Reading a nanobody interface on a Streptomyces protein

The target is a phospholipase/carboxylesterase/thioesterase domain-containing protein from Streptomyces: MELEVEVVDPPGRPYATVIWLHGMGQDSGALVPVAEQSGLTSPDAGVRHVFPRAPRQSPGLAGGVPARAWFRQRVFALKHADLPTLLATERALHELLLAESALTGSKRVLLAGFSQGASMALITALRHPERLGGLILYDAFLTGELPLADTRSPANADLPVWIGQGRFDWIVPLAVGESVRDLLNSWEQPLSWHVYYDYPNNHEPFSGAAADLRAFFDEVAPGAGGPE

The starting binder is a nanobody of 122 residues: QWQLVESGGGLVQAGGSLRLSCTASGFTVSDNNMGWYRQTAGNEREWVAFIYLFGSTYYADSVKGRFTISRDNAKNTVYLQMNSLKPEDTAVYYCAAWRARFTVSSERERYWGQGTPVTVSS

Predicted complex (target, then binder):
Amino acid sequence: MELEVEVVDPPGRPYATVIWLHGMGQDSGALVPVAEQSGLTSPDAGVRHVFPRAPRQSPGLAGGVPARAWFRQRVFALKHADLPTLLATERALHELLLAESALTGSKRVLLAGFSQGASMALITALRHPERLGGLILYDAFLTGELPLADTRSPANADLPVWIGQGRFDWIVPLAVGESVRDLLNSWEQPLSWHVYYDYPNNHEPFSGAAADLRAFFDEVAPGAGGPE
Amino acid sequence: QWQLVESGGGLVQAGGSLRLSCTASGFTVSDNNMGWYRQTAGNEREWVAFIYLFGSTYYADSVKGRFTISRDNAKNTVYLQMNSLKPEDTAVYYCAAWRARFTVSSERERYWGQGTPVTVSS
């Protein structure tokens, strides 16, 4: 499977890339406002933004109506991902990461995700064979189907991770996000943890997080410049 | 093959207005990132205004508030409306396009028009 992507390029050669994985049922454009509000889409930022489009999947819960999803999953069954579709998506994302790393260097490639996209970003980044620049997760959860602890790549053992969580998200409740935080802390993964109060009971990506995302990005991918 | 043809340049007095047009062939402007650059003698091309795939627009600080980029998808054309022109805006203006939808195997090139001269007299 080869993912279709939509791209926002800066006017010159990009020095960094962010890949944005939308949530289940969304489309490639869902996280564009997040990238824009952080200021990273400004041409002067010099950042390439890649918005992959998840394939249509039949999640199964609501009568099997096809929706865009990175892997098959029933709504409210966060621990139960379909492993075959998850692994197929992961393979495609590794290929995308390698292609983007060829453009800006792997340490200048960040992976970001919301909800199911955050789960997919976490799995892919921690199992990727090249060291990435950073990992950005919002309303993330873990599935029980993949033995992540046993299959992590050492290349990203020190990858910086930013986690945001909506305080009142009832689809991915706070306790679920805390489980992700606690797991990463148990591995001593470099981690910052942020809780946002802006939208009670809304599954709203990155609301209130724009300045924090920009600060994290600037820390892990400081401006253009490298060995000559 | 992708082609871009600019028009609408010319001589205008300071404080005046011009509208540049860039008509594309071989691709659809609404499926791609589009922009305007300008170049003065002895200098590198500098970006002026961009309109990205998702519709967001950006402007260089030197033109912000005076210039507006837009597109007409039915005519496959991108415009640069230039108001309150200054002598410093004198340049050759270039339309540019770059692919916004692709797979990992797609080409990643920037395409240029031939340019349209703009002269702003005092």
């Amino acid at each position: 499977m080869e993912l279709e992507v939509e791209v926002v390029d800066p006017p010159g050669r990009p020095y960094a890339t962010v890949i944005w994985l939308h949530g289940m049922g969304q489309d490639s454009g869902a996280l564009v406002p997040v990238a824009e509000q952080s200021g990273l889409t400004s041409p002067d930022a010099g950042v390439r933004h890649v918005f992959p489009r998840a394939p249509r999947q039949s999640p199964g819960l609501a009568g099997g109506v096809p929706a865009r999803a990175w892997f098959r999953q029933r709504v409210f069954a966060l621990k139960h991902a379909d492993l075959p579709t998850l692994l197929a998506t992961e393979r495609a994302l590794h290929e995308l990461l390698l292609a983007e790393s060829a453009l800006t260097g792997s340490k200048r490639v960040l992976l970001a995700g919301f909800s199911q996209g955050a789960s997919m970003a976490l799995i892919t980044a921690l199992r990727h064979p090249e060291r990435l620049g950073g990992l950005i997760l919002y309303d993330a959860f873990l599935t029980g189907e993949l033995p992540l602890a046993d299959t992590r790549s050492p290349a990203n053992a020190d990858l910086p991770v930013w986690i945001g969580q909506g305080r009142f998200d009832w689809i991915v409740p706070l306790a679920v996000g805390e489980s992700v935080r606690d797991l990463l802390n148990s591995w001593e993964q470099p981690l910052s943890w942020h809780v946002y109060y802006d939208y009670p009971n809304n599954h709203e990506p990155f609301s209130g997080a724009a300045a924090d995302l920009r600060a994290f990005f600037d820390e892990v991918a400081p401006g253009a410049g490298g060995p000559e | 093959q992708w082609q871009l043809v600019e028009s609408g340049g010319g001589l205008v007095q300071a404080g005046g207005s011009l509208r540049l047009s860039c008509t594309a062939s071989g691709f659809t402007v609404s499926d791609n990132n589009m922009g305007w650059y300008r170049q003065t003698a002895g200098n590198e091309r500098e970006w002026v205004a961009f309109i990205y795939l998702f519709g967001s627009t950006y402007y260089a600080d030197s033109v912000k508030g005076r210039f507006t980029i837009s597109r007409d998808n039915a005519k496959n054309t991108v415009y640069l409306q230039m108001n309150s022109l200054k002598p410093e805006d004198t340049a050759v203006y270039y339309c540019a396009a770059w692919r916004a939808r692709f797979t990992v195997s797609s080409e990643r090139e920037r395409y240029w028009g031939q340019g349209t001269p703009v002269t702003v007299s005092s």

The site centres on a target strand running from Val5 to Val8, with acidic Glu6 among the valines. Around it lie a loop carrying Asp9 and Pro11, another spanning Thr41 to Asp44, a helix bearing Val32 and Glu36, and Arg48 on another strand. Numbering is sequential along each chain and follows no antibody scheme.

Every structure and outcome here is computed, and none comes from an assay. Each mutant is built from, and compared with, the best design so far, called the template. All substitutions are in the binder.

True or false: would p.Arg101Pro boost affinity for the target? False; predicted affinity falls sharply. In the template, Arg101 of the CDR3 loop rests against target Glu6 and forms a salt bridge with it. The mutant has no reliably modelled pose. Proline removes the charge and restricts the backbone, which may also disturb its neighbours, Ala100 and Phe102, where they hydrogen-bond to the target strand.

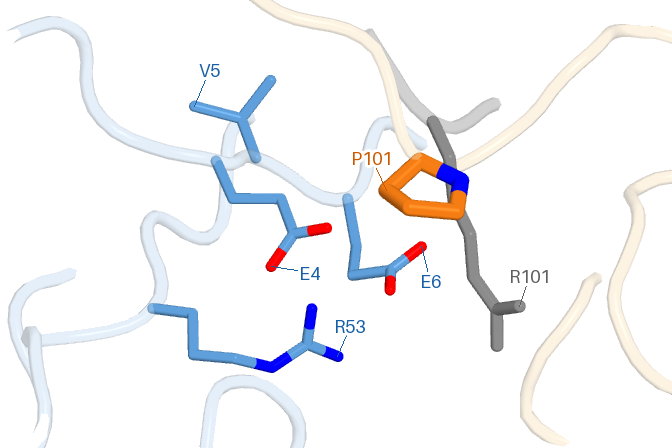
The p.Arg101Pro substitution, with the old side chain gray, the new one orange, and target Glu4, Val5, Glu6 and Arg53 blue. Throughout, dashed lines are the polar contacts of just the one model drawn; only those that persist from model to model count as bonds in the text.

If p.Asn33Pro, p.Phe50Tyr and p.Leu53Ile were adopted together, would they be worth keeping? No, predicted binding declines steeply. The template's Asn33, in CDR1, hydrogen-bonds to the backbone of target Val7. In CDR2, Phe50 lies against target Pro11 and Pro43, and Leu53 against target Glu6. The mutant cannot be placed with confidence. Proline cannot donate a hydrogen bond as asparagine does, which makes it a suspect, but no substitution is tested alone.

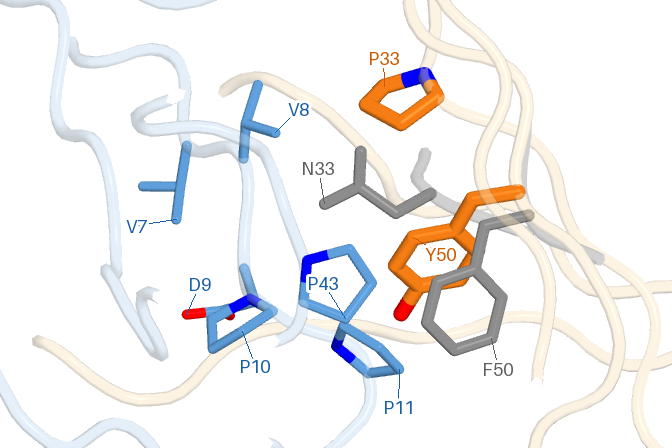
The p.Phe50Tyr and p.Asn33Pro substitutions, with target Val7 to Pro11 and Pro43.

Is it true that with p.Leu53Tyr, p.Thr103Ile and p.Ser105Ala, the nanobody no longer binds as well as the template? No; it is predicted to bind far better, and it becomes the template. Tyr53 keeps leucine's contact with target Glu6, adds a hydrogen bond to it and reaches target Val8. Next door, binder Phe54 trades target Glu6, Gly29 and Phe51 for Glu36. In CDR3, residue 103 touches target Glu2 either way, and residue 105 has no lasting contact before or after. Tyrosine, with a ring for valine and a hydroxyl for glutamate, offers a plausible explanation, though the gain belongs to the three substitutions together.

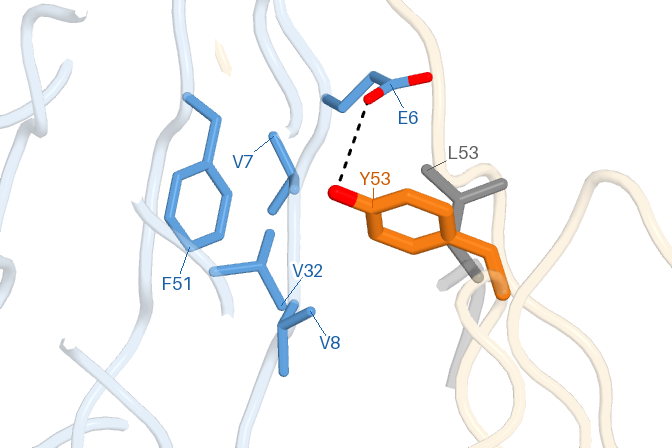
The p.Leu53Tyr substitution, with target Glu6, Val7, Val8, Val32 and Phe51.

What do p.Tyr53Trp, p.Arg99Gly and p.Ile103Tyr together do to binding? They impair it in the prediction, so the template stands. Trp53 touches target Glu6 and Val32 and bonds to the Val7 backbone, but gives up the Glu6 hydrogen bond and the Val8 contact. Binder residue 99 only grazes target Val7 in either form. Tyr103 meets target Glu4 instead of Glu2. Binder Arg101 also gains a salt bridge to Glu4, while losing its packing against Glu6 and approaching the positive target Arg53. These exchanges seem to cost more than they return.

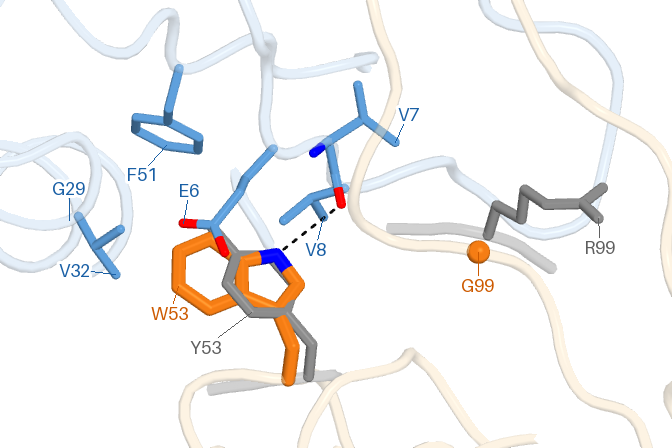
The p.Tyr53Trp and p.Arg99Gly substitutions, with target Glu6, Val7, Val8 and Val32.

In your view, is p.Arg108Gln a gain or a loss? Seemingly a gain in predicted binding, and it is carried forward. The template's Arg108, in CDR3, touches target Asp9, Pro14 and Leu103 and forms a salt bridge with Asp9, but it also sits near target Arg48. Neutral glutamine keeps the Asp9 contact and a hydrogen bond to the target's Gly12 backbone. Relief from charge repulsion probably outweighs the lost salt bridge, so judge an ion pair together with its surroundings.

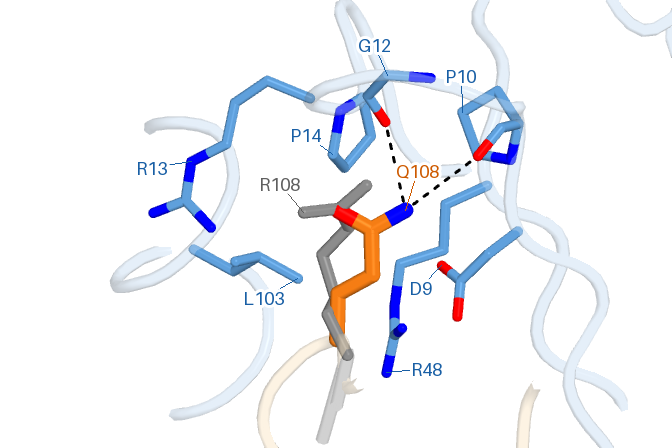
The p.Arg108Gln substitution, with target Asp9, Gly12, Pro14, Arg48 and Leu103.

True or false: would a mutant with p.Tyr58Phe, p.Phe102Gly and p.Arg110Asn outperform the template? False; it is predicted to underperform badly. In CDR2, Phe58 still lies against target Ser42 and Pro43, but it lacks the hydroxyl and loses the hydrogen bond to Thr41. In CDR3, Gly102 retains the backbone bond to target Val5 with no side chain to cover Val5 and Val7. The shorter Asn110 loses arginine's bond to the target's Pro11 backbone. Any of these losses could contribute.

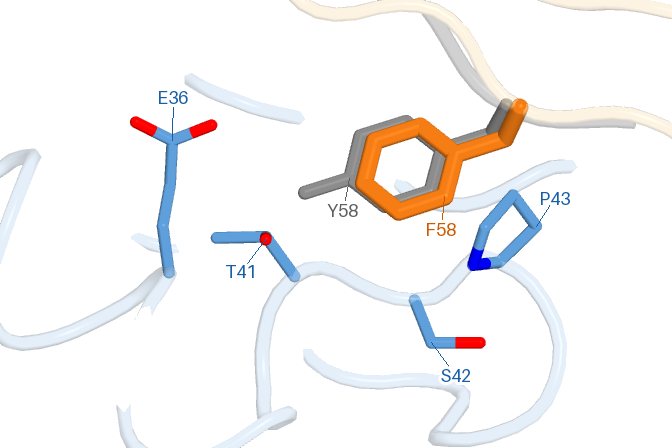
The p.Tyr58Phe substitution, with target Glu36, Thr41, Ser42 and Pro43.

Would p.Tyr58Leu on its own raise affinity? No, expected affinity drops a long way, and no dependable pose emerges. Binder Tyr58 lies along target Thr41, Ser42 and Pro43 and hydrogen-bonds to Thr41. Leucine has neither the flat ring nor the hydroxyl, which suggests that hydrophobicity alone does not satisfy this loop.

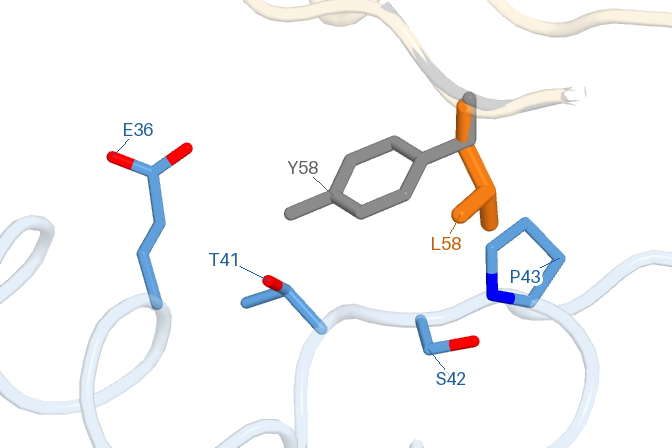
The p.Tyr58Leu mutant laid onto the template's pose, with target Glu36 and Thr41 to Pro43.

Would p.Tyr53His, p.Phe102Trp and p.Gln108His, taken together, be worth keeping? No, computed binding declines greatly. His53 holds on to target Glu6 but loses Val8. Trp102 keeps its backbone bond to target Val5 yet, for all its size, no longer nestles against Val5 and Val7. His108 bonds to target Asp9 and touches Pro14, but lets go of Gly12. Binder Tyr52 also leaves target Thr41 for the Asp9 backbone. Poorer coverage of the strand's valines may be the cost, though the blame cannot be apportioned.

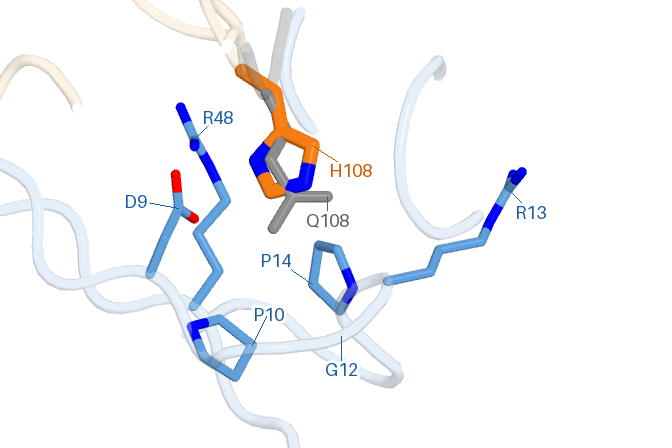
The p.Gln108His substitution, with target Asp9, Gly12, Pro14 and Arg48.

True or false: with p.Ala100Met, does the nanobody fall short of the template? True, it is predicted to bind far less well. The template's Ala100 pairs backbone to backbone with target Val7, whereas the mutant's placement is uncertain. Such pairing draws the chains close, and there may be no room for a long side chain.

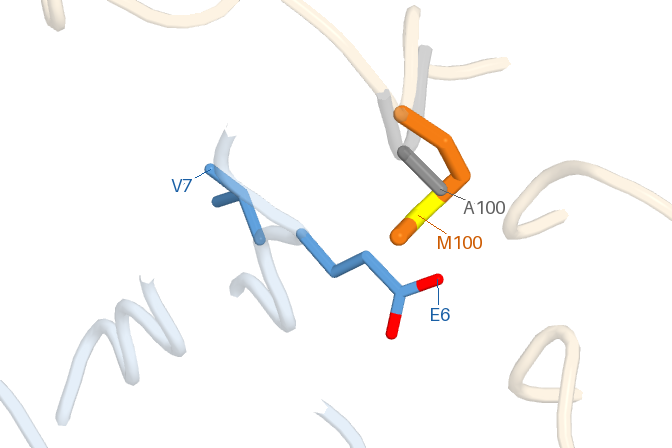
The p.Ala100Met substitution, with target Glu6 and Val7.

Can you explain what p.Tyr52Ser does to binding? It impairs modelled binding. Tyr52, in CDR2, touches target Val8 and Thr41 and hydrogen-bonds to the Thr41 backbone. Serine keeps only Val8. Binder Phe50 also swaps target Pro43 for Val8, and framework Trp47 loses target Asp44. Serine seems too short to span the gap from the strand to the Thr41 loop.

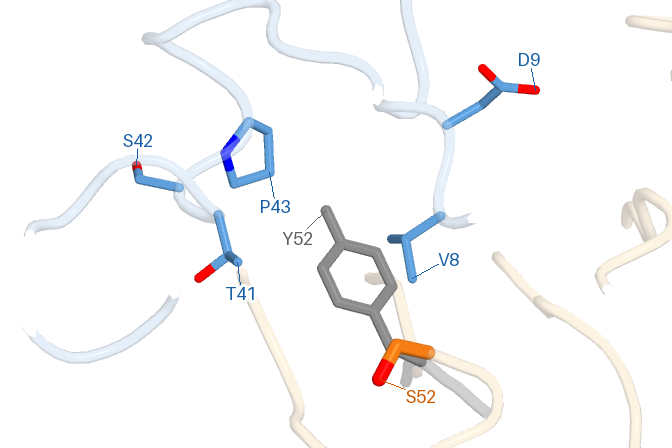
The p.Tyr52Ser substitution, with target Val8, Asp9 and Thr41 to Pro43.

Would you call p.Ala100Tyr a gain or a loss? Seemingly a heavy loss in predicted binding, with no trustworthy model of the complex. Alanine's bond to target Val7 uses only the backbone, so tyrosine could in principle make it too. That both a flexible methionine and an aromatic ring fare so poorly points to crowding.

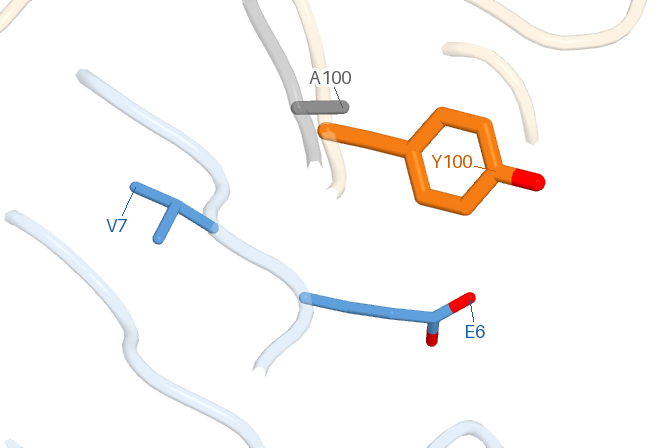
The p.Ala100Tyr substitution, with target Glu6 and Val7.

Would the p.Tyr52Arg mutant outperform the template? No, it is computed to fall far behind. Arginine has the length that serine lacks, but no convincing pose shows it taking over tyrosine's contacts with target Val8 and Thr41. A flexible, charged side chain may be a poor partner for this partly nonpolar patch, even on a site rich in acids.

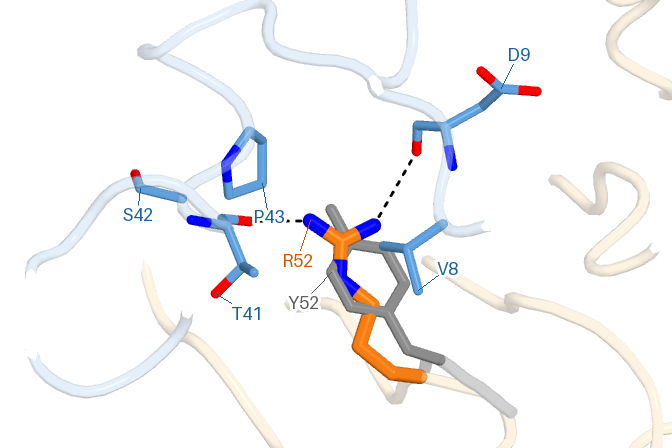
The p.Tyr52Arg substitution, with target Val8, Asp9 and Thr41 to Pro43.

True or false: would p.Phe102Leu boost affinity? True, predicted affinity goes up, and this mutant becomes the template. Leu102 preserves the backbone bond to target Val5 and the contact with Val7, while giving up phenylalanine's packing against Val5. Leucine may fit more comfortably beside the strand, but the contacts alone do not explain the gain.

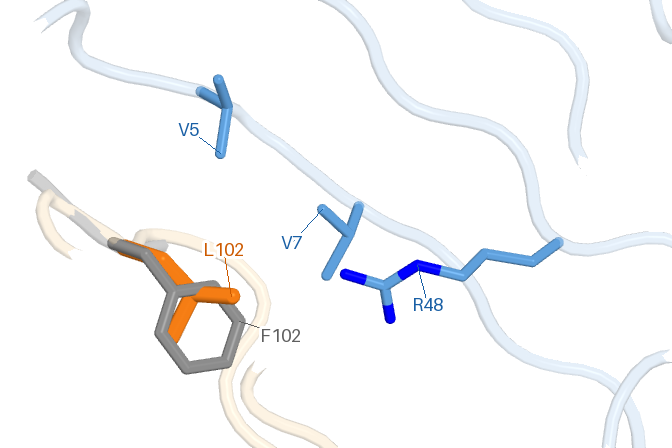
The p.Phe102Leu substitution, with target Val5, Val7 and Arg48.

If p.Tyr58Arg were adopted, would it be worth keeping? No, predicted binding declines severely. In this template, Tyr58 hydrogen-bonds to target Glu36 as well as Thr41, and still lies along Thr41 to Pro43. Arginine might be imagined pairing with Glu36, yet the mutant settles into no credible arrangement. As with leucine, the likely problem is losing a ring that packs and presents a hydroxyl at once.

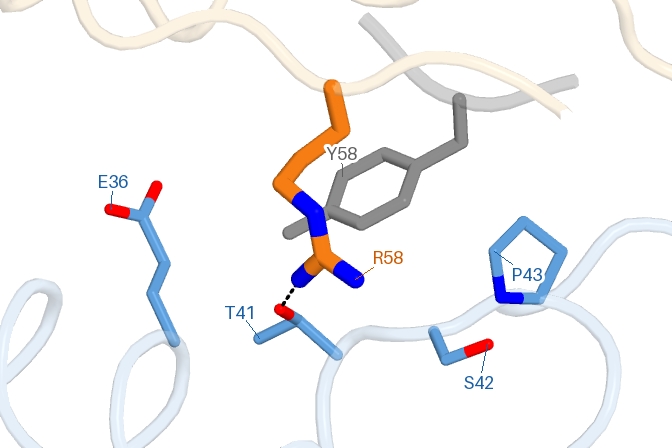
The p.Tyr58Arg substitution, with target Glu36, Thr41, Ser42 and Pro43.

The best design of the series carries p.Leu53Tyr, p.Phe102Leu, p.Thr103Ile, p.Ser105Ala and p.Arg108Gln. Its interface is modelled with confidence, and it is predicted to bind far better than the starting nanobody.

Its sequence is: QWQLVESGGGLVQAGGSLRLSCTASGFTVSDNNMGWYRQTAGNEREWVAFIYYFGSTYYADSVKGRFTISRDNAKNTVYLQMNSLKPEDTAVYYCAAWRARLIVASEQERYWGQGTPVTVSS

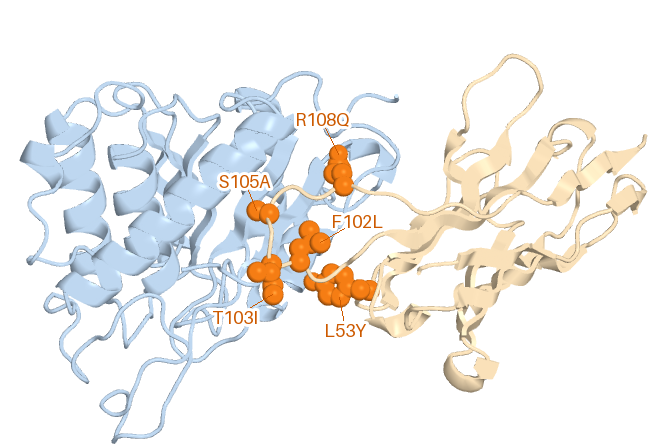
The whole final complex, with the target pale blue, the binder pale orange and the side chains that differ from the start as orange spheres.

What, then, does this target want from a binder? The predictions favor a CDR3 that pairs its backbone with target Val5 and Val7, using a small alanine at 100, an arginine at 101 to meet target Glu6, and leucine over phenylalanine at 102. In CDR2 they favor tyrosines that both pack and hydrogen-bond: at 52 and 58 against the target's Thr41 loop and, on evidence from combined substitutions only, at 53 against target Glu6 and Val8. At binder position 108 they prefer neutral, polar glutamine. The backbone bonds from binder Asn33 to target Val7, and from binder Arg110 to target Pro11, look worth preserving, though neither is tested alone. The things to avoid, by these predictions, are bulk at 100, proline at 101, replacing the tyrosine ring at 52 or 58, and positive charge beside target Arg48.